# Tracing mutations in a minibinder against an HTH arsR-type domain-containing protein

The target was an HTH arsR-type domain-containing protein.

Target sequence: MSAIGIPTSEFTRQAGEATRLLKVMANECRLLVLCYLAEAGELSVGELIDRVGLSQSALSQHLAKLREEGIVATRKDAQCVFYRVCDPKAEQVLVLLHQIFCPELGNTSARELESGENA

Starting binder sequence: MSVKELFKELLREKGFSEEQVKALEELYDEAAEEFPDDPELAFALFFAIMAAAGNFKGKEEKMKFFREMMKRIKERRS

Structure prediction before any mutation:
């Protein structure tokens, strides 16, 4: 009954927002960039290059797309440009993904179990 | 059974109408097209986006459904 009682216009609007987020976030390179930004809070282009392993030109294209769609914002500090996730829905997505793939750590050091056993 | 067919079957078990199952299948297909070799990631991304967009009521019930799906997806990986 509850699912049947939902207004069609409200379901359609929410599906449209989901479609927009999918088109931006359902990309291997952009998702990886967003995960690093969410984890660190803020990163410069140089720091992202070091983490993601993309060419500078490819990274720049992805960052431009993310900024154009309002998913990330920039902040200038002297000669550096820093990126951060600014869309609350995108942040919620990234938090859920982190919880899914890192549940035993709870934001503790990754690979603590692996290094402890292998060392 | 494929991840898509399992997903559709579980949606029907939870009382979604055939119209809703079809609409959700189309959205899942968009995520799956980008990650064809990683159905766990594709489903996780799809679910997180649907939850953030507000398409699912009852956050607790949806998280229980999600964890059940992820468990079955992981069981299919070698």
């Amino acid at each position: 009954m509850s699912a049947i009682g939902i207004p069609t216009s409200e379901f359609t609007r929410q599906a449209g927002e989901a479609t927009r987020l999918l088109k931006v976030m359902a990309n291997e390179c952009r998702l990886l960039v967003l995960c690093y930004l969410a984890e660190a809070g803020e990163l410069s282009v140089g720091e992202l290059i070091d983490r993601v392993g993309l060419s500078q030109s490819a990274l720049s294209q992805h960052l431009a797309k993310l900024r154009e769609e309002g998913i990330v914002a920039t902040r200038k500090d002297a000669q550096c440009v820093f990126y951060r996730v600014c869309d609350p829905k995108a942040e919620q997505v990234l938090v859920l993904l982190h919880q899914i793939f890192c549940p035993e750590l709870g934001n503790t050091s990754a690979r603590e179990l692996e290094s402890g056993e292998n060392a | 059974m494929s991840v898509k067919e399992l997903f559709k079957e579980l949606l029907r078990e939870k009382g979604f109408s055939e119209e809703q199952v079809k609409a959700l299948e189309e959205l899942y297909d968009e995520a799956a097209e980008e990650f064809p070799d990683d159905p766990e990631l594709a489903f996780a991304l799809f679910f997180a986006i649907m939850a953030a967009a507000g398409n699912f009521k009852g956050k607790e019930e949806k998280m229980k459904f999600f964890r059940e799906m992820m468990k079955r997806i992981k069981e299919r990986r070698s």

All structures and effects on binding described here were computed predictions, not experimental measurements.

## 1. Mutant M70F

The starting binder served as the first template, the best design so far against which a mutant was compared. Its Met70, in helix 4, had no consistent contact with the target and was changed to phenylalanine. Predicted affinity decreased sharply, and the mutant could not be placed reliably on the target. The contacts did not explain this, although a rigid ring may have disturbed the binder's own packing.

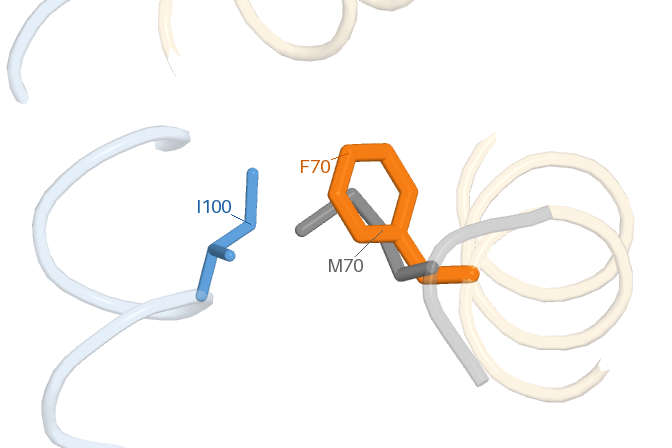
M70F overlaid on the template's pose near target Ile100, with the old side chain gray, the new one orange and the target blue. These views use one predicted model apiece and draw its polar contacts as dashes; the discussion ignores those that don't recur across predictions.

## 2. Mutant A48L

Leucine replaced Ala48, which sat in binder helix 3 against target Val93 and Leu96. The mutant was a far poorer predicted binder, with no dependable binding geometry. Both side chains are hydrophobic, so size was the likely problem: where a methyl group already meets the opposing helix, three more carbons can force the surfaces apart.

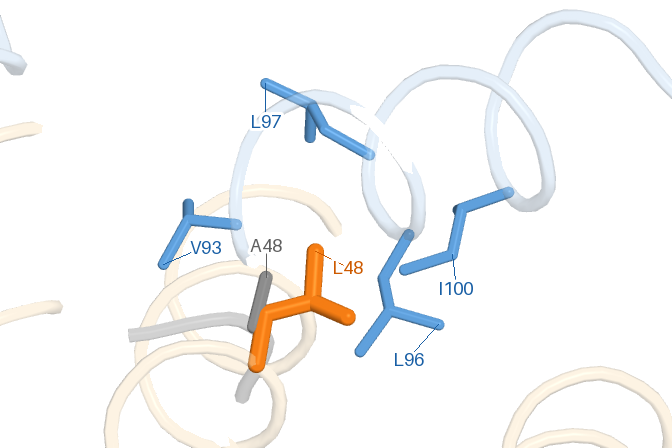
A48L beside target Val93, Leu96, Leu97 and Ile100.

## 3. Mutant N55I

Asn55, in the loop after binder helix 3, became isoleucine. The asparagine had rested against target Gln14, hydrogen-bonded to it through its own backbone, and also bonded to the backbone of target Gln14 and Ala15. The modelled interaction got much stronger, and this mutant became the template.

Ile55 lay against Gln14 without those hydrogen bonds. Elsewhere, binder Phe16 gained contact with target Phe11, and binder Phe35 with target Leu31. An amide must give up bonds to water before bonding to a partner, so its net contribution can be small. Burying a nonpolar side chain may have paid better here, and may also have helped seat the rest of the binder.

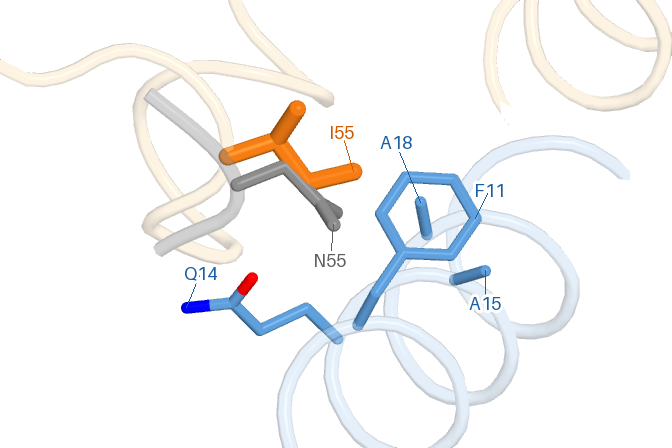
N55I with target Phe11, Gln14, Ala15 and Ala18.

## 4. Mutant L27P

In binder helix 2, Leu27 touched target Thr19 and Leu22. With proline in its place, the design ranked worse than the template.

Pro27 kept only the Thr19 contact, and the wider interface shifted. Binder Glu30, Glu34 and Ile49 gained contacts with target Lys23, Glu28 and Met25, respectively, while binder Phe35 lost target Asn27, binder Ala53 lost target Glu17, and binder Gly54 lost its hydrogen bond to target Gln14. Proline lacks the backbone NH that a helix relies on, so it probably distorted helix 2.

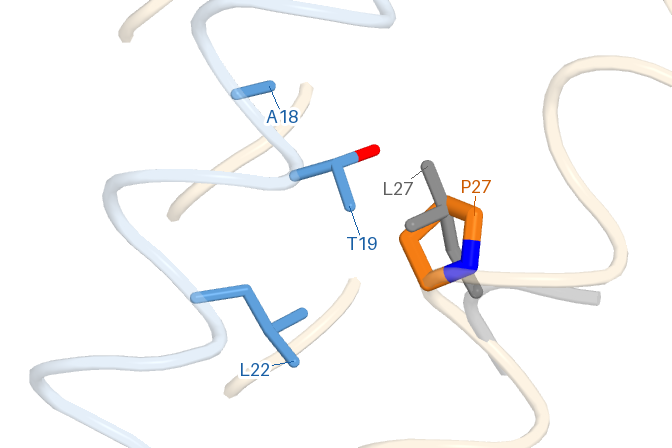
L27P facing target Ala18, Thr19 and Leu22.

## 5. Mutant G54L

The binder's loop residue Gly54, whose backbone hydrogen-bonded to target Gln14, was mutated to leucine. Predicted affinity was far lower, and the arrangement of the complex became uncertain. A branched, nonpolar side chain may have suited these polar surroundings poorly, but there were no reliable contacts to confirm that.

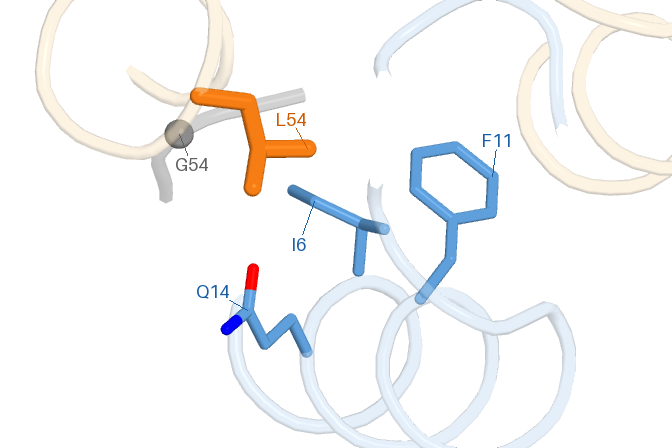
G54L near target Ile6, Phe11 and Gln14.

## 6. Mutant E40A

Glu40, in binder helix 3, only grazed target Phe101. Shortening it to alanine weakened the modelled interaction. Ala40 grazed Phe101 too, while binder Phe35 lost contact with target Leu31. The local contacts offered no explanation; the effect may have been indirect, through the binder's charge or the seating of the helix.

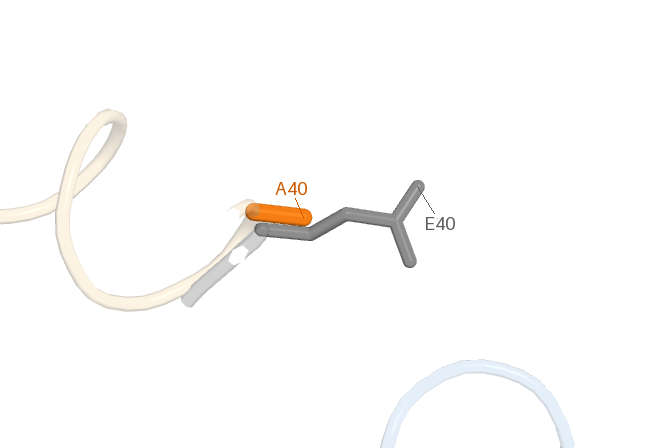
E40A, with no target residue near enough to be drawn.

## 7. Mutant L27I

Binder Leu27, lying against target Thr19 and Leu22, was exchanged for its isomer isoleucine. The result was a poorer predicted binder. Ile27 held on to Leu22 but no longer met Thr19. Isoleucine branches closer to the backbone than leucine does, which suggested that this site depended on shape as well as hydrophobicity.

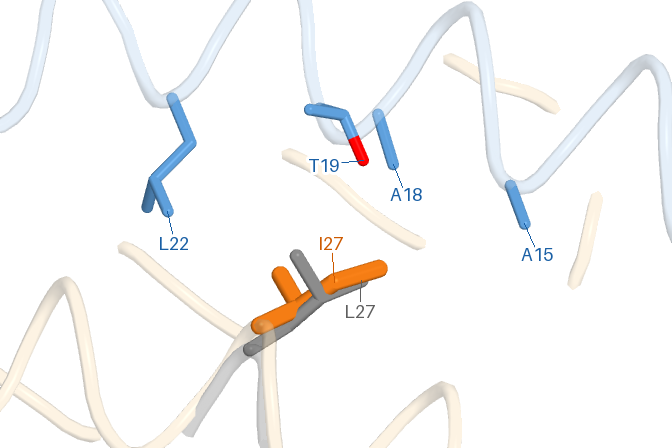
L27I with target Ala15, Ala18, Thr19 and Leu22.

## 8. Mutant I49W

Ile49 projected from binder helix 3 into a hydrophobic pocket formed by target Ala18, Leu21, Leu22 and Val93. With tryptophan there, the mutant ranked far worse. No trustworthy model of the complex emerged. Isoleucine probably filled the available space already, leaving no room for a broad, rigid indole ring.

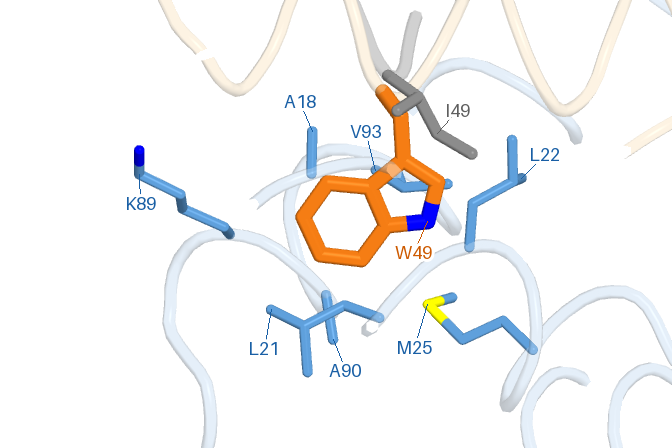
I49W among target Ala18, Leu21, Leu22, Met25, Lys89, Ala90 and Val93.

## 9. Mutant L45Y

Tyrosine was substituted for Leu45 of binder helix 3, a neighbour of target Ala26 and Leu31. Predicted affinity decreased steeply.

Tyr45 kept both partners and also reached target Met25 and Leu97. Binder Leu27, Ala52 and Lys57 picked up target Ala18, Gln92 and Ile6, respectively, but binder Phe35 lost target Ala26, Asn27 and Leu31. The larger ring may have displaced Phe35, or buried its hydroxyl among nonpolar residues. Added contacts were therefore no guarantee of a better fit.

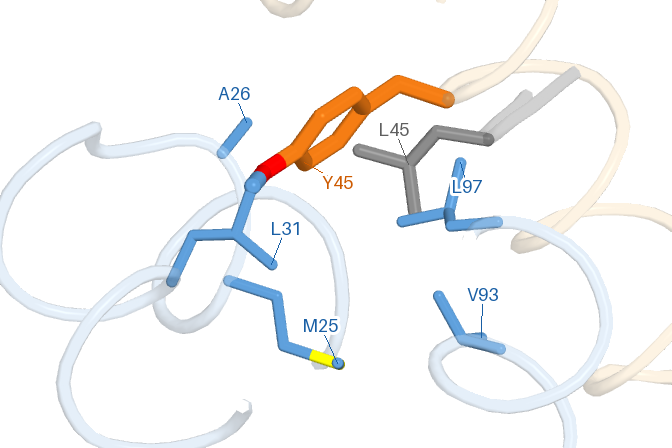
L45Y amid target Met25, Ala26, Leu31, Val93 and Leu97.

## 10. Mutant F46L

Phe46, in binder helix 3, made no lasting contact with the target and was changed to leucine. Predicted affinity increased, and N55I/F46L became the template.

Leu46 did not engage the target either, and binder Phe35, Leu41 and Leu45 all lost contact with target Leu31, so the contacts did not account for the gain. One possibility was that a smaller side chain let the binder's helices settle into a more suitable arrangement.

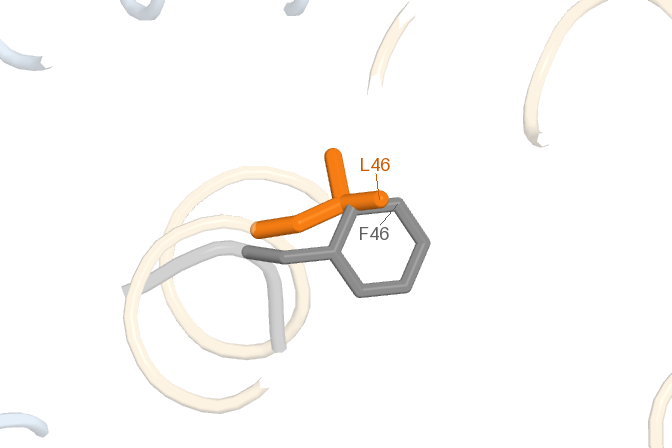
F46L, with no target residue within drawing distance.

## 11. Mutant G54E

Glutamate replaced binder Gly54, the loop residue bonded through its backbone to target Gln14. The mutant ranked about level with the template, which was kept.

Glu54 preserved the hydrogen bond and formed a salt bridge with target Lys89. Exposed salt bridges often add little because water already solvates both charges well. Set beside G54L, this result suggested that the position could accept a side chain, depending on its shape or polarity.

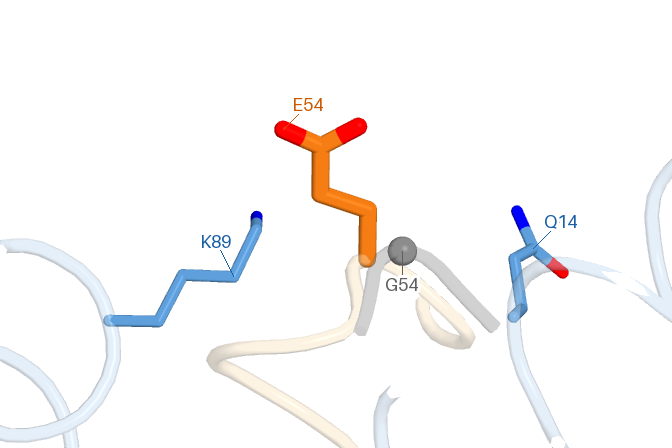
G54E alongside target Gln14 and Lys89.

## 12. Mutant E30N

Glu30 of binder helix 2, in light contact with target Leu22 and Lys23, became asparagine. Predicted affinity was essentially unchanged, and the mutation was not carried forward. Asn30 brushed only Leu22. Any attraction between the glutamate and the target's lysine had apparently contributed little.

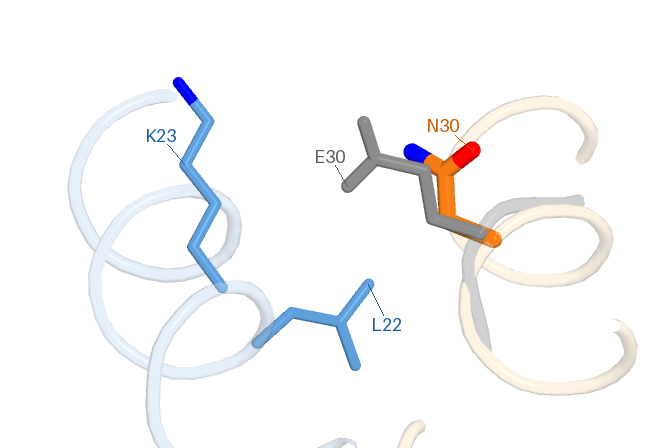
E30N next to target Leu22 and Lys23.

## 13. Mutant K14E

This mutation reversed the charge of Lys14 in binder helix 1, which skimmed target Ala3 and Ile4. The modelled interaction stayed about as strong, and the template was retained. Glu14 had no persistent target contact, consistent with a peripheral position where charge mattered little.

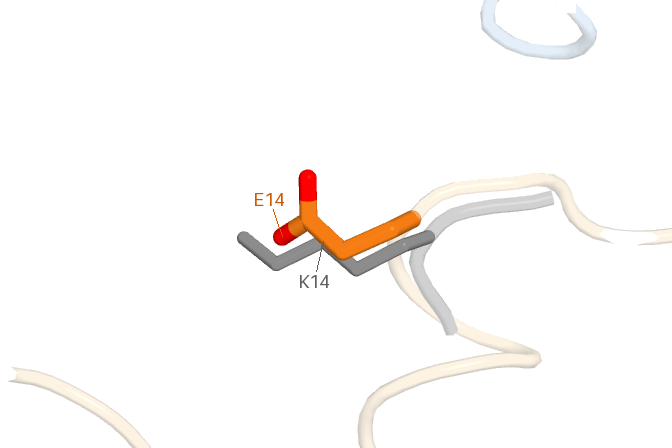
K14E, with no target residue close enough to appear.

## 14. Mutant L27E

Binder Leu27, the helix 2 partner of target Thr19 and Leu22, was mutated to glutamate. Predicted affinity was lower. Glu27 hydrogen-bonded to Thr19 and still leaned on Leu22, but the new bond probably did not repay the cost of partly burying a charge and giving up leucine's nonpolar surface.

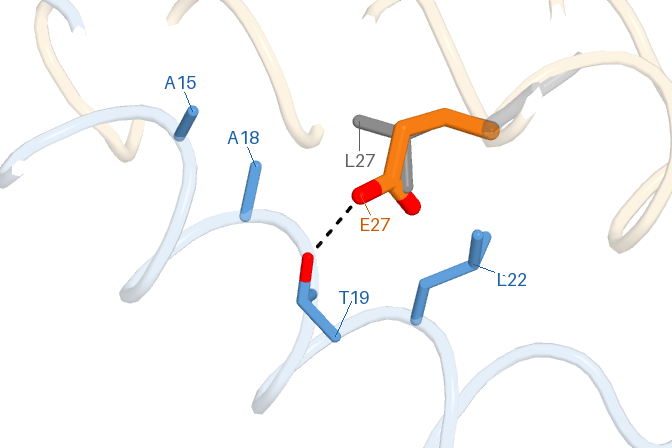
L27E opposite target Ala15, Ala18, Thr19 and Leu22.

## 15. Mutant L24Q

Leu24, in binder helix 2, rested against target Phe11. Changing it to glutamine gave a poorer predicted binder. Gln24 made only glancing contact with Phe11, and its polar amide was presumably a less suitable cover for an aromatic ring than leucine's hydrocarbon.

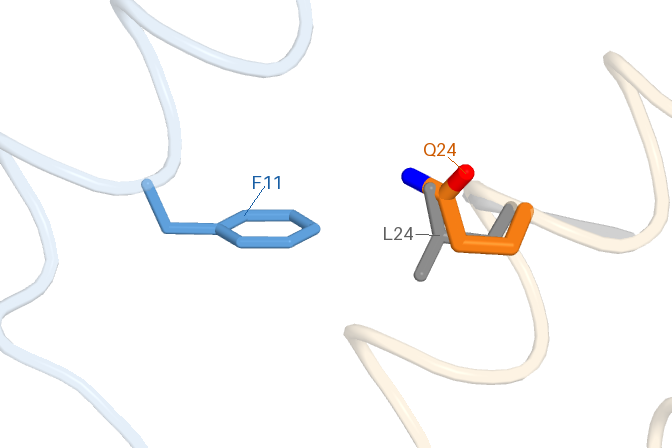
L24Q beside target Phe11.

## 16. Mutant F66I

Isoleucine took the place of Phe66, which contacted target Ile100 from binder helix 4. The mutant ranked about the same and was not adopted. Ile66 still met Ile100, so a hydrophobic side chain seemed sufficient there, with or without a ring.

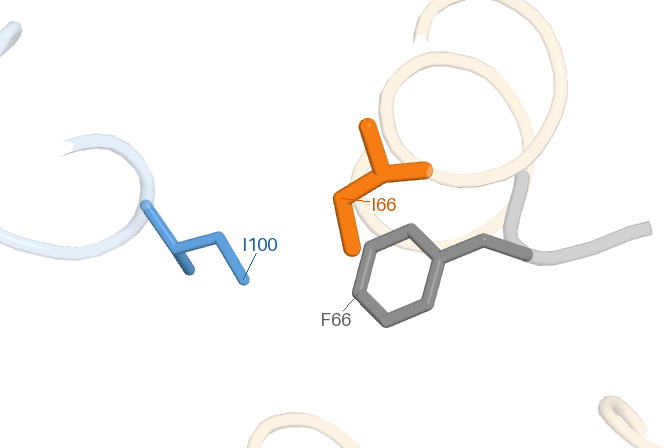
F66I near target Ile100.

## 17. Mutant I55Y

The binder's loop residue Ile55, lying against target Gln14, became tyrosine. Predicted affinity hardly moved, and the template kept isoleucine.

Tyr55 maintained the Gln14 contact and hydrogen-bonded to the backbone of target Ala15. Meanwhile, target Phe11 gained binder Glu19 as a partner and lost binder Leu24. Isoleucine and tyrosine both offer more nonpolar surface than asparagine, which may have mattered more here than hydrogen bonding.

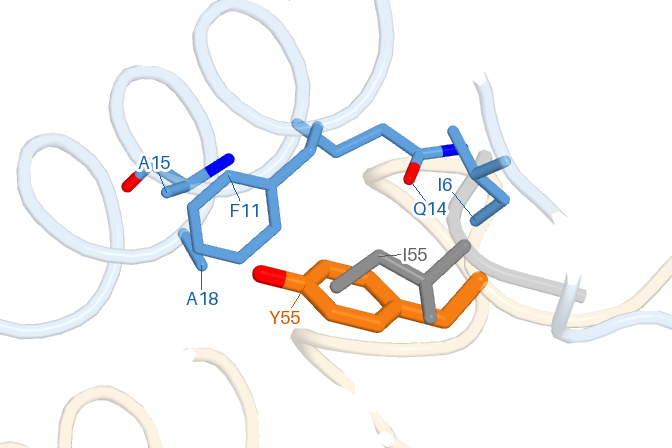
I55Y with target Ile6, Phe11, Gln14, Ala15 and Ala18.

## 18. Mutant F35N

Phe35, in the loop after binder helix 2, lay across target Ala26, Asn27 and Glu28. When it was replaced by asparagine, the modelled interaction got weaker. Asn35 retained just a faint contact with Ala26. The small amide probably could not cover this stretch of the target as the broad ring had.

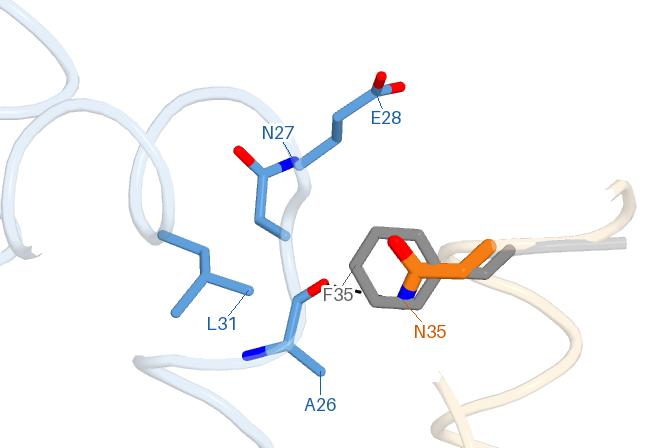
F35N facing target Ala26, Asn27, Glu28 and Leu31.

## 19. Mutant A44V

Ala44 of binder helix 3, in contact with target Phe101, was enlarged to valine. The mutant was neither a better nor a poorer predicted binder, so the template stood. Val44 reached target Ile100 as well as Phe101, while binder Leu41 lost its hold on Phe101. The gain and the loss may have cancelled.

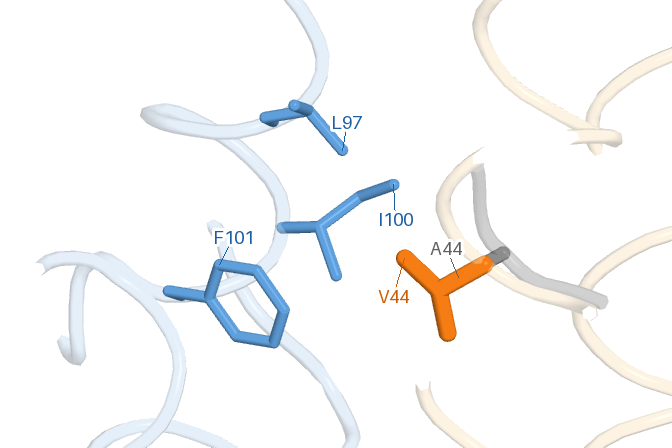
A44V beside target Leu97, Ile100 and Phe101.

## The best design and what the predictions favored

The best design overall was N55I/F46L, which ranked far better than the start and had a confidently predicted interface.

Final binder sequence: MSVKELFKELLREKGFSEEQVKALEELYDEAAEEFPDDPELAFALLFAIMAAAGIFKGKEEKMKFFREMMKRIKERRS

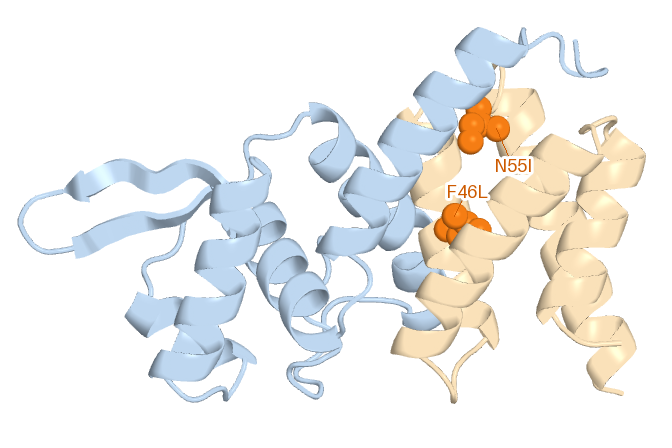
The whole final complex, with the target pale blue, the binder pale orange and the side chains changed by N55I/F46L as orange spheres.

The predictions favored a closely fitted hydrophobic face on binder helix 3. Ile49 occupied the pocket of target Ala18, Leu21, Leu22 and Val93, the small Ala48 sat against target Val93, Leu96 and Leu97, and Leu45 met target Ala26. The bulkier residue tried at each of these positions greatly lowered predicted affinity. Near target Ile100 and Phe101 there was more latitude, with alanine or valine accepted at binder position 44 and phenylalanine or isoleucine at 66.

Around that core, the predictions favored nonpolar cover: leucine at binder position 24 for target Phe11, leucine at 27 for target Thr19 and Leu22, phenylalanine at 35 for target Ala26 to Glu28, and isoleucine or tyrosine at 55 for target Gln14. Binder position 54 kept its backbone bond to Gln14 as glycine or glutamate, whereas leucine was strongly disfavored. Binder residues with little or no target contact also counted, with Leu46 preferred to phenylalanine, Glu40 to alanine and Met70 to phenylalanine.

The changes to avoid, by these predictions, were extra bulk in the core, polar replacements at binder positions 24, 27 and 35, and proline or isoleucine at 27. A new hydrogen bond or salt bridge was not in itself enough to raise predicted affinity.